# Mutating an antibody against an acidic patch of DhaM

A methionine sits at the end of a helix on the surface of DhaM, its greasy side chain lying among glutamates and aspartates. DhaM, the target here, is the phosphotransferase subunit of the PTS-dependent dihydroxyacetone kinase of Lactococcus lactis subsp. lactis, and the binder is an antibody Fv. All structures and binding effects described here come from computer prediction, and none from an experiment.

Target sequence: MTYGIVIVSHSPEIASGLKKLIREVAKNISLTAIGGLENGEIGTSFDRVMNAIEENEADNLLTFFDLGSARMNLDLVSEMTDKELTIFNVPLIEGAYTASALLEAGATFEAIKEQLEKMLIEK

Starting antibody: VH: QVQLVQSGAEVKKPGASVKVSCKASGYIDPKLRIHWVRQAPGQGLEWMGYIIIAVGWTKYNEKFRGKATMTSDTSASTAYMELSSLRSDDTAVYYCARKSSNGKSLAYWGQGTTVTVSS VL: DIVMTQSPSTLSASVGDRVTITCKASQDISKNLAWYQQKPGKAPKLLISDATTLESGVPSRFSGSGSGTEFTLTISSLQPDDFATYFCQQRRKSPFTFGQGTKLEIK

This is the structural model for those sequences.
Amino acid sequence: MTYGIVIVSHSPEIASGLKKLIREVAKNISLTAIGGLENGEIGTSFDRVMNAIEENEADNLLTFFDLGSARMNLDLVSEMTDKELTIFNVPLIEGAYTASALLEAGATFEAIKEQLEKMLIEK
Amino acid sequence: QVQLVQSGAEVKKPGASVKVSCKASGYIDPKLRIHWVRQAPGQGLEWMGYIIIAVGWTKYNEKFRGKATMTSDTSASTAYMELSSLRSDDTAVYYCARKSSNGKSLAYWGQGTTVTVSS
Amino acid sequence: DIVMTQSPSTLSASVGDRVTITCKASQDISKNLAWYQQKPGKAPKLLISDATTLESGVPSRFSGSGSGTEFTLTISSLQPDDFATYFCQQRRKSPFTFGQGTKLEIK
């Protein structure tokens, strides 16, 4: 089984900045990040989220998002992709960073999930 | 039994367009993806892209963006590929294919559609 | 794009021979490799997925090995039905490129 990280934000700048931050500690993981609409404005787009999921090389994706409406596109993509998506209701930066560092270090999915459960928030 | 049945052979002149169809029959996964693969005479296989029939979402090999347009008809479980501005080097067999429901590799192939472009 | 290079381009062999066909990837594809058999006028047939997994209905004389960048298809005892062209395909990263093919001919 292969595992990867997907980041979805309403902001192109948040997505690209978080990817850059994570690559400092997780150089080898499968990681895709998407933010904003096609025109670069604030928001999320089904097509862009779909592309981030499909372009990720891994089969099992741990997904992280900033605001609740991004969750809606992730749910929709989850219905259309043949990949296994787990969508975490955790703070975007702390959650994605922690999961990525653990994945790079060879932690199991269950160990990563256990750490993320300590960060759960309502979104 | 899953089957992919393609439209028949086409002979076209340069500059024309052609639309190839690929109908999926049997049990249909709502996440069905149809891949398109071409094979020029005496040559190898080239992956062109895929479409998710249910939503019409496409991924292209950039080599074929602008030449090929993939569409779908969900109610007919049919994928289409239109080739525009045909040239003689578009002469090839065009296959549609799909993976098995839990596999990654192309397990099911259509019979191929021969497109011949000649003046 | 990930370039897939097969060798040899043509292989002549006799019934009963053990034959091997090699496929090299230009970058690491882990085990994301498939092998296909194609006979003239017919669609390709999937033989092996994930570098080593034999597809249902494929004779056990076919086997695949390798990981990373180098992969091998082996036919342990060649049969008349095995004279065909063989292709590898990587499935790690779009575009999902094929090797150029190996034509297996009767000697």

Numbering is sequential along each chain and follows no antibody scheme. In the starting model, heavy-chain K31 and V55 rest against that methionine, target M80, while lysines and arginines from the antibody pair with the site's acids. Each design is built on the incumbent, the best design so far, and is compared with it.

## Heavy-chain R33M, V55K and K104R

Heavy-chain R33, in CDR-H1, forms salt bridges with target E54 and D82. V55, in CDR-H2, touches target M80, and K104, in CDR-H3, pairs with target D59.

The design underperforms in silico and is dropped. It has no reliable bound structure, but losing a charge between acids and placing one against a methionine are both plausible costs.

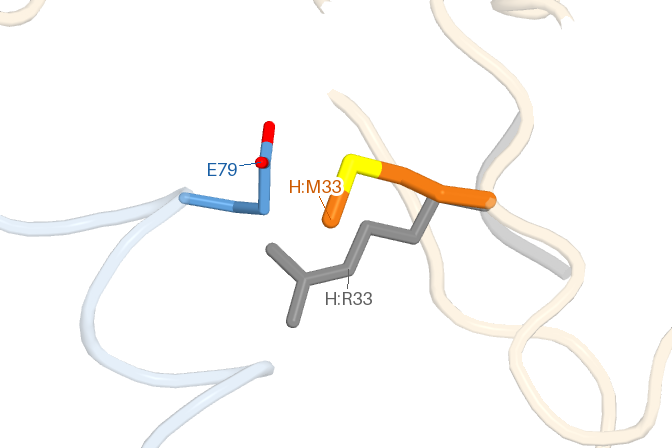
Heavy-chain R33M near target E79, with the old binder overlaid on the new pose, the old side chain in gray, the new one in orange and the target in blue. Only one of the repeated predictions is pictured each time, with dashes for its possible hydrogen bonds; the text goes by what most predictions agree on, which may be fewer bonds.

## Heavy-chain R33S, V55M and W57D

Heavy-chain R33 and V55 change again, along with W57 of CDR-H2, which lies across target M50, N51 and E54.

The combination is predicted to be deleterious, and its placement is uncertain. Serine cannot replace the arginine's salt bridges, and aspartate would put negative charge beside target E54, so either could be responsible.

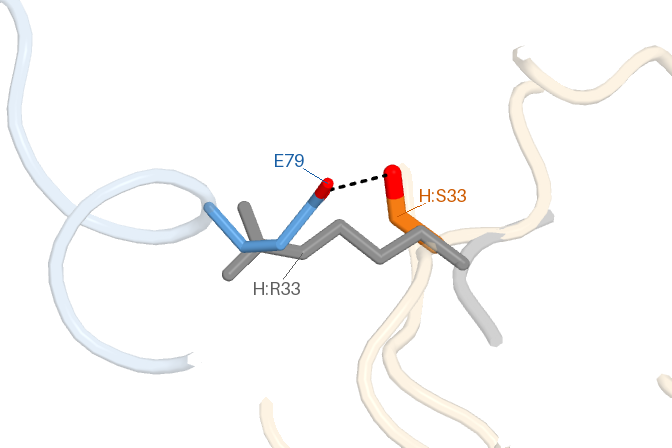
Heavy-chain R33S near target E79, with the old binder overlaid on the new pose.

## Heavy-chain K104R with light-chain K93R and S94T

Heavy-chain K104 pairs with target D59. In CDR-L3, light-chain K93 only grazes target E57, and S94 has no consistent partner.

The prediction is neutral, so the incumbent stays. Heavy-chain R104 keeps its salt bridge, light-chain R93 gains one with target E57, and light-chain T94 brushes target E55. However, heavy-chain K99 loses target D82 and heavy-chain W57 loses target N51, so gains and losses may cancel.

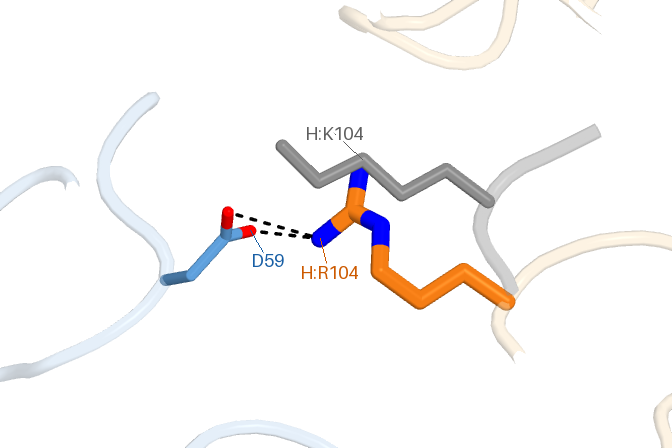
Heavy-chain K104R beside target D59.

## Heavy-chain R33Y and W57N with light-chain K93N

These mutations replace the arginine bridging target E54 and D82, the tryptophan over target M50, and the lysine near target E57.

The design comes out behind in the prediction, with no dependable pose. Removing positive charge and a broad ring probably leaves less to hold an acidic, partly greasy surface.

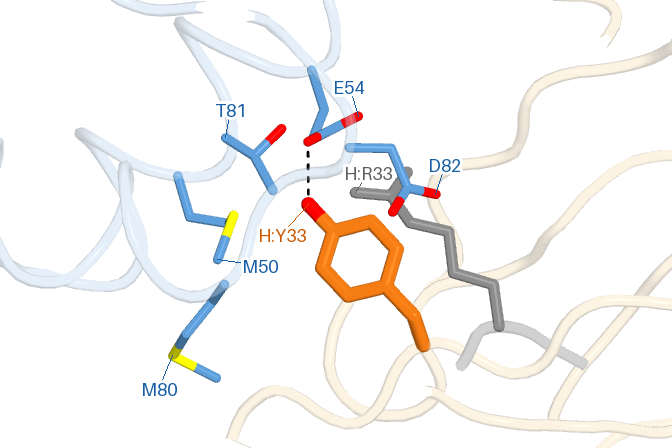
Heavy-chain R33Y with target M50, E54, M80, T81 and D82.

## Heavy-chain R33H and K59H with light-chain R92S

All the old residues form salt bridges: heavy-chain R33 with target E54 and D82, heavy-chain K59 with target E55, and light-chain R92 with target E57.

This design underperforms in silico and cannot be placed with confidence. Histidine is shorter than arginine or lysine and mostly uncharged at neutral pH, so it is probably a poor substitute, as is serine.

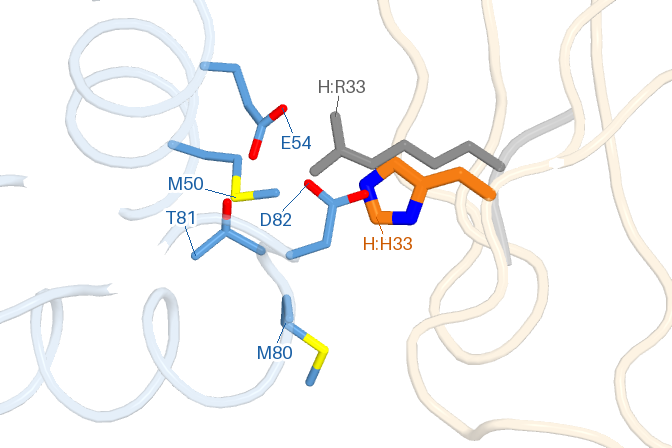
Heavy-chain R33H with target M50, E54, M80, T81 and D82.

## Heavy-chain K31F and K59S with light-chain R92N

Heavy-chain K31, in CDR-H1, lies against target M80 and T81 and hydrogen-bonds to the T81 backbone. Heavy-chain K59 and light-chain R92 pair with target E55 and E57, respectively.

The mutations are predicted to be deleterious. No trustworthy pose emerges, though the loss of positive charge is again a likely cause.

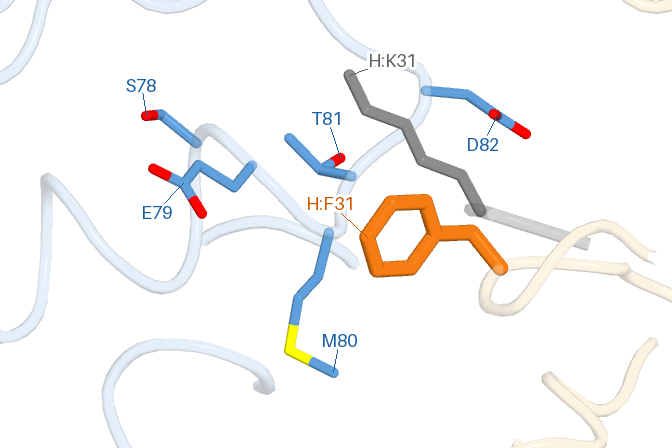
Heavy-chain K31F beside target residues S78 through D82.

## Heavy-chain D29T and K99N with light-chain K93R

Heavy-chain D29, in CDR-H1, makes no lasting contact, while K99, in CDR-H3, pairs with target D82. Light-chain K93 skims target E57.

The design comes out level in the prediction and is not kept. Removing an acid and a base together preserves net charge, which may matter, but the pose is too uncertain to show that heavy-chain K99 is dispensable.

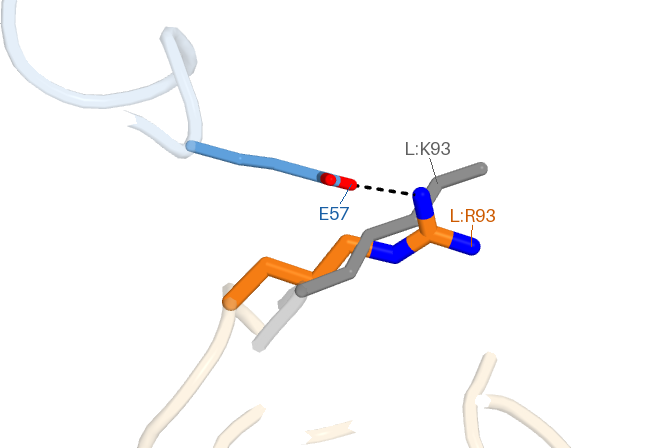
Light-chain K93R near target E57.

## Heavy-chain W57F with light-chain K93R and P95R

Heavy-chain W57 covers target M50, N51 and E54. In CDR-L3, light-chain K93 hardly reaches target E57, and P95 has no regular partner.

The design outperforms the incumbent in silico by a large margin and replaces it. Heavy-chain F57 lies against target D47, M50 and N51, and neighboring V55 now reaches target F46. On the light chain, R93 rests on target E55 and E57, R95 forms a salt bridge with target E55, and S94 gains hydrogen bonds to target E54. Heavy-chain K31 loses its backbone hydrogen bond.

The smaller ring may seat better on the helix while the arginines engage its acids, but no single mutation can take the credit.

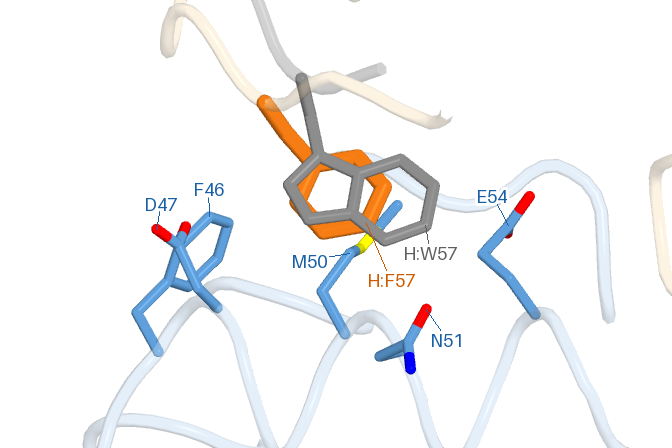
Heavy-chain W57F with target F46, D47, M50, N51 and E54.

## Heavy-chain F57T

Only heavy-chain F57 changes, the ring now covering target D47, M50 and N51.

Threonine comes out far behind in the prediction, and the pose becomes unreliable. This isolates the position and suggests that a small polar side chain cannot supply the packing surface of a ring.

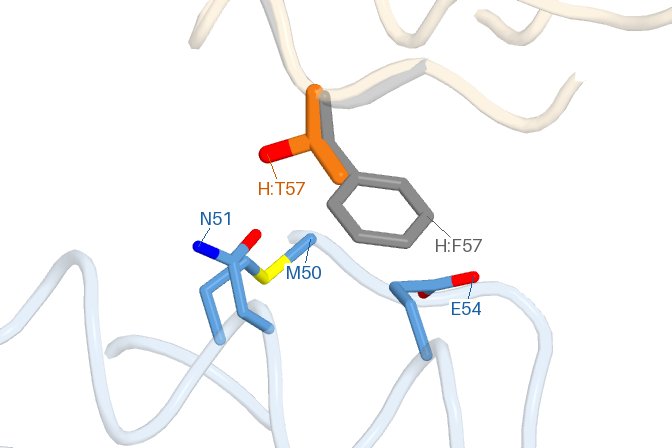
Heavy-chain F57T with target M50, N51 and E54, the old binder overlaid on the new pose.

## Heavy-chain P30K, S100D and S101H

Heavy-chain P30, in CDR-H1, just brushes target M80. S100 and S101, in CDR-H3, make no sustained contact.

The design probably underperforms in silico, and the incumbent stays. Heavy-chain K30 pairs with target E79 and touches M80, and heavy-chain K31 gains a salt bridge to target D82. The new CDR-H3 residues find no partners, while heavy-chain K104 loses target D59, heavy-chain F57 loses target N51, and light-chain S94 loses a backbone hydrogen bond. Those losses may outweigh the gains.

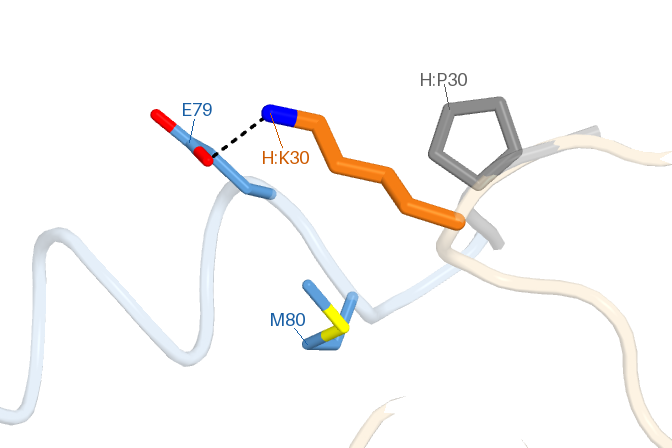
Heavy-chain P30K beside target E79 and M80.

## Heavy-chain P30K, A54P and S100D

Heavy-chain P30, at the edge of target M80, and the unengaged S100 mutate as before. They are joined by A54 of CDR-H2, which also lacks a steady contact.

This set is predicted to be beneficial and becomes the incumbent. Heavy-chain P54 packs against target M80, and heavy-chain K31 engages both target D82 and the T81 backbone. Heavy-chain K30 only grazes target E79, and heavy-chain D100 stays unpaired.

Proline may add nonpolar contact and stiffen the loop. The contrast with the previous design could also come from leaving heavy-chain S101 alone.

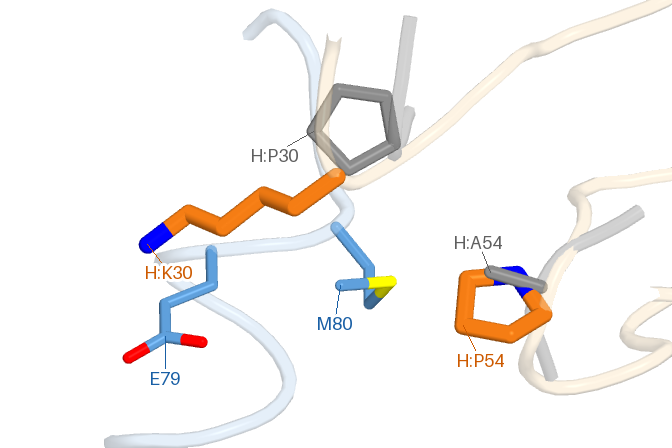
Heavy-chain P30K and A54P beside target E79 and M80.

## Heavy-chain V55M and F57H with light-chain R91K

Heavy-chain V55 touches target F46 and M80, and heavy-chain F57 covers target D47, M50 and N51. Light-chain R91, in CDR-L3, pairs with target D59.

The design falls far behind in the prediction and has no convincing pose. A longer side chain and a more polar ring may disturb the CDR-H2 packing, although the light-chain mutation could contribute.

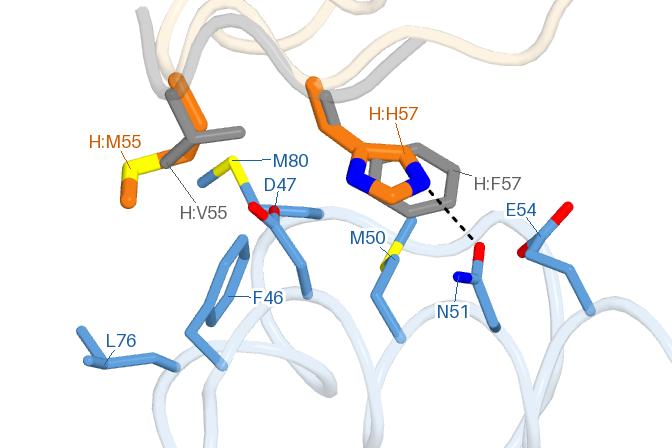
Heavy-chain F57H and V55M with target F46, D47, M50, N51, E54, L76 and M80.

## Heavy-chain I52V

Heavy-chain I52, in CDR-H2, makes only glancing contact with target M50 and M80. Valine keeps its branched shape with one carbon fewer.

The mutation outperforms the incumbent in silico and is carried forward. Heavy-chain V52 packs against target M80, heavy-chain R33 gains a hydrogen bond to that residue's backbone, and heavy-chain F57 reaches target E54. Trimming the side chain seems to let its neighbors settle closer.

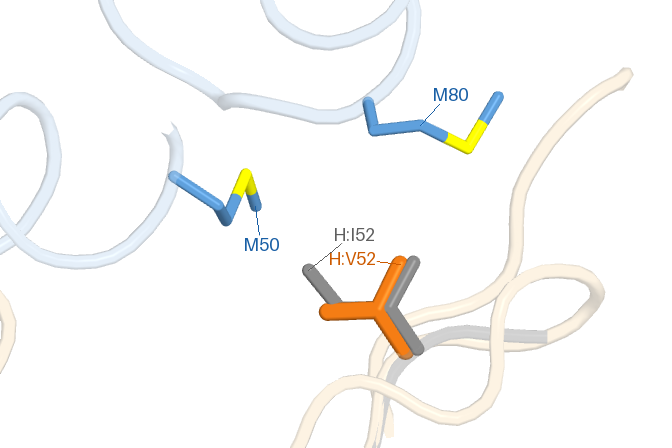
Heavy-chain I52V with target M50 and M80.

## Heavy-chain V55G and F57N with light-chain S94W

Heavy-chain V55 and F57 together cover the patch around target F46, M50 and M80. Light-chain S94 hydrogen-bonds to the side chain and backbone of target E54.

The design is predicted to be strongly deleterious, and its pose is unresolved. Glycine and asparagine probably strip away nonpolar packing, while tryptophan may not fit where serine sits.

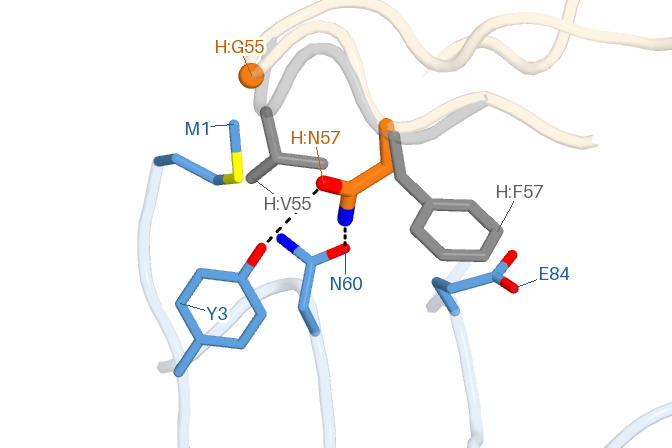
Heavy-chain F57N and V55G with target M1, Y3, N60 and E84, the old binder overlaid on the new pose.

## Heavy-chain V52I and F57W with light-chain R93K

These mutations restore starting residues. Heavy-chain V52 touches target M80, heavy-chain F57 lies along the helix around target M50, and light-chain R93 bonds to target E55 while resting on E57.

In silico, the design underperforms by a wide margin. Heavy-chain I52 still touches target M80, and heavy-chain W57 contacts target F46 and M50 and hydrogen-bonds to D47. However, light-chain K93 keeps only its packing on target E55. Heavy-chain K31 loses target M80 and D82, and heavy-chain R33 loses its backbone hydrogen bond. The bulkier CDR-H2 residues may displace CDR-H1, though their effect cannot be separated from the lysine's.

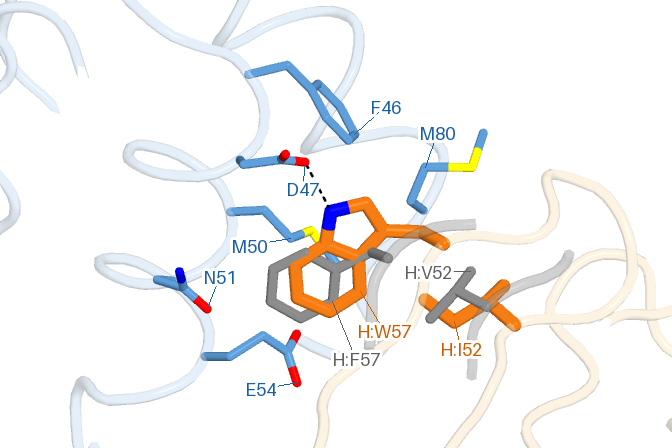
Heavy-chain F57W and V52I with target F46, D47, M50, N51, E54 and M80.

## Heavy-chain K31V

Heavy-chain K31 lies against target M80, hydrogen-bonds to the target T81 backbone and pairs with target D82.

Valine is predicted to be deleterious. It keeps the methionine contact but makes neither polar interaction, and packing on target E54 and E57 is reduced elsewhere. Lysine probably suits this spot because it offers both a nonpolar stem and a charged tip.

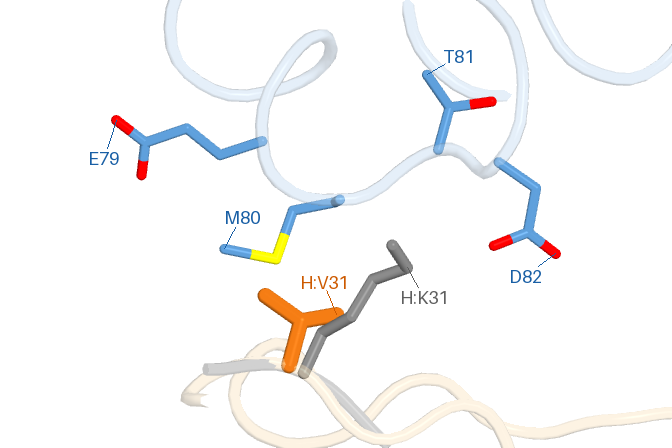
Heavy-chain K31V with target E79, M80, T81 and D82.

## Heavy-chain K31H with light-chain R93Y and S94H

Heavy-chain K31 spans target M80 to D82, light-chain R93 engages target E55 and E57, and light-chain S94 bonds to target E54.

The prediction puts this design far behind, although every new residue finds partners. Heavy-chain H31 touches target M80 and hydrogen-bonds to D82 and the E79 backbone. Light-chain Y93 meets target E57 and A58, and light-chain H94 meets target D82 and K83.

Heavy-chain K30 gains a salt bridge to target E79, but those at heavy-chain 31 and 104 and light-chain 93 disappear, as do the serine's hydrogen bonds. The new contacts apparently do not compensate.

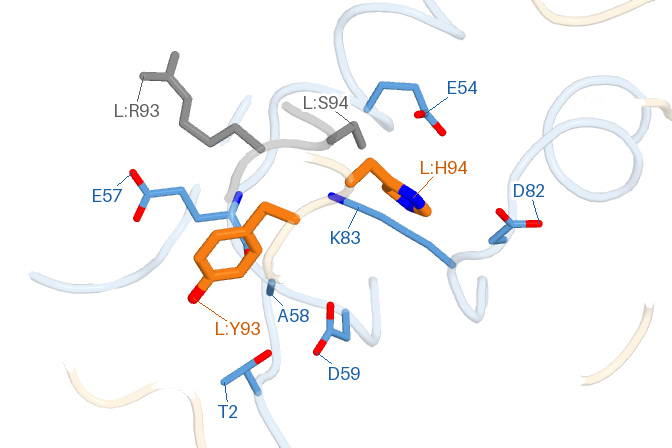
Light-chain R93Y and S94H with target T2, E54, E57, A58, D59, D82 and K83.

## Heavy-chain F57L

Heavy-chain F57 lies across target D47, M50, N51 and E54. Leucine is also hydrophobic but has no ring.

The design underperforms heavily in silico, with no well-defined pose. Hydrophobicity alone appears insufficient here, and the flat shape of phenylalanine probably matters.

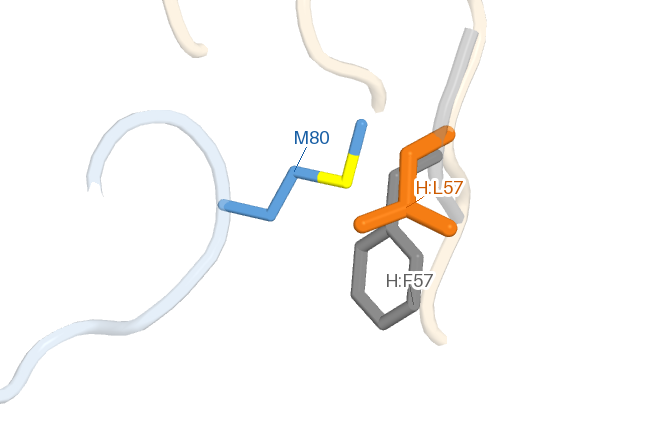
Heavy-chain F57L near target M80, with the old binder overlaid on the new pose.

## The final design

The best design overall is the incumbent established by heavy-chain I52V, and it comes out far ahead of the start in the prediction, with a confidently modelled interface. It carries heavy-chain P30K, I52V, A54P, W57F and S100D, and light-chain K93R and P95R.

Final antibody: VH: QVQLVQSGAEVKKPGASVKVSCKASGYIDKKLRIHWVRQAPGQGLEWMGYIVIPVGFTKYNEKFRGKATMTSDTSASTAYMELSSLRSDDTAVYYCARKDSNGKSLAYWGQGTTVTVSS VL: DIVMTQSPSTLSASVGDRVTITCKASQDISKNLAWYQQKPGKAPKLLISDATTLESGVPSRFSGSGSGTEFTLTISSLQPDDFATYFCQQRRRSRFTFGQGTKLEIK

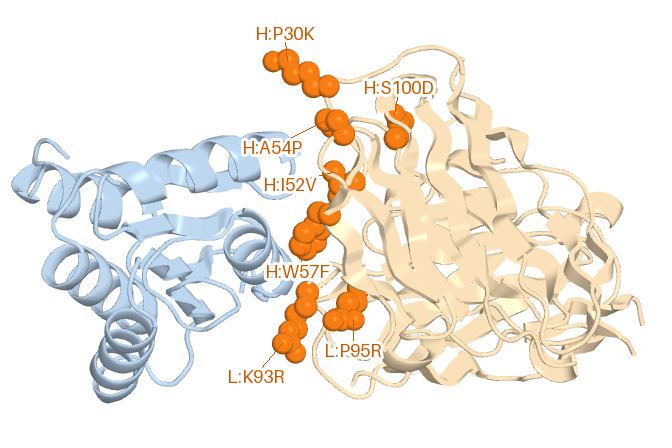
The final complex, with the target in pale blue, the binder in pale orange and the side chains that differ from the start as orange spheres.

## What this target wants from a binder

The predictions favor compact nonpolar packing over target F46, M50 and M80. Heavy-chain V52, P54 and V55 gather around target M80, with valine preferred to isoleucine at position 52. The clearest preference is for phenylalanine at heavy-chain 57, where threonine and leucine each carry a large predicted cost.

Around that patch, they favor long, positively charged side chains. Heavy-chain K31, R33 and K99 meet target D82, with R33 also reaching target E54. Heavy-chain K59 and light-chain R93 and R95 meet target E55, light-chain R92 meets target E57, and heavy-chain K104 and light-chain R91 meet target D59. Heavy-chain Y50 and light-chain S94 add hydrogen bonds to target E54. Of these residues, only heavy-chain K31 is tested alone. Every design replacing heavy-chain R33 comes out behind, but always with other mutations present.

The predictions argue against trading these salt bridges for neutral contacts, putting polar or bulkier residues into the CDR-H2 patch, and placing large rings at light-chain 94, although much of that evidence comes from combined mutations. They favor designs that add contacts while leaving most of the surrounding network in place.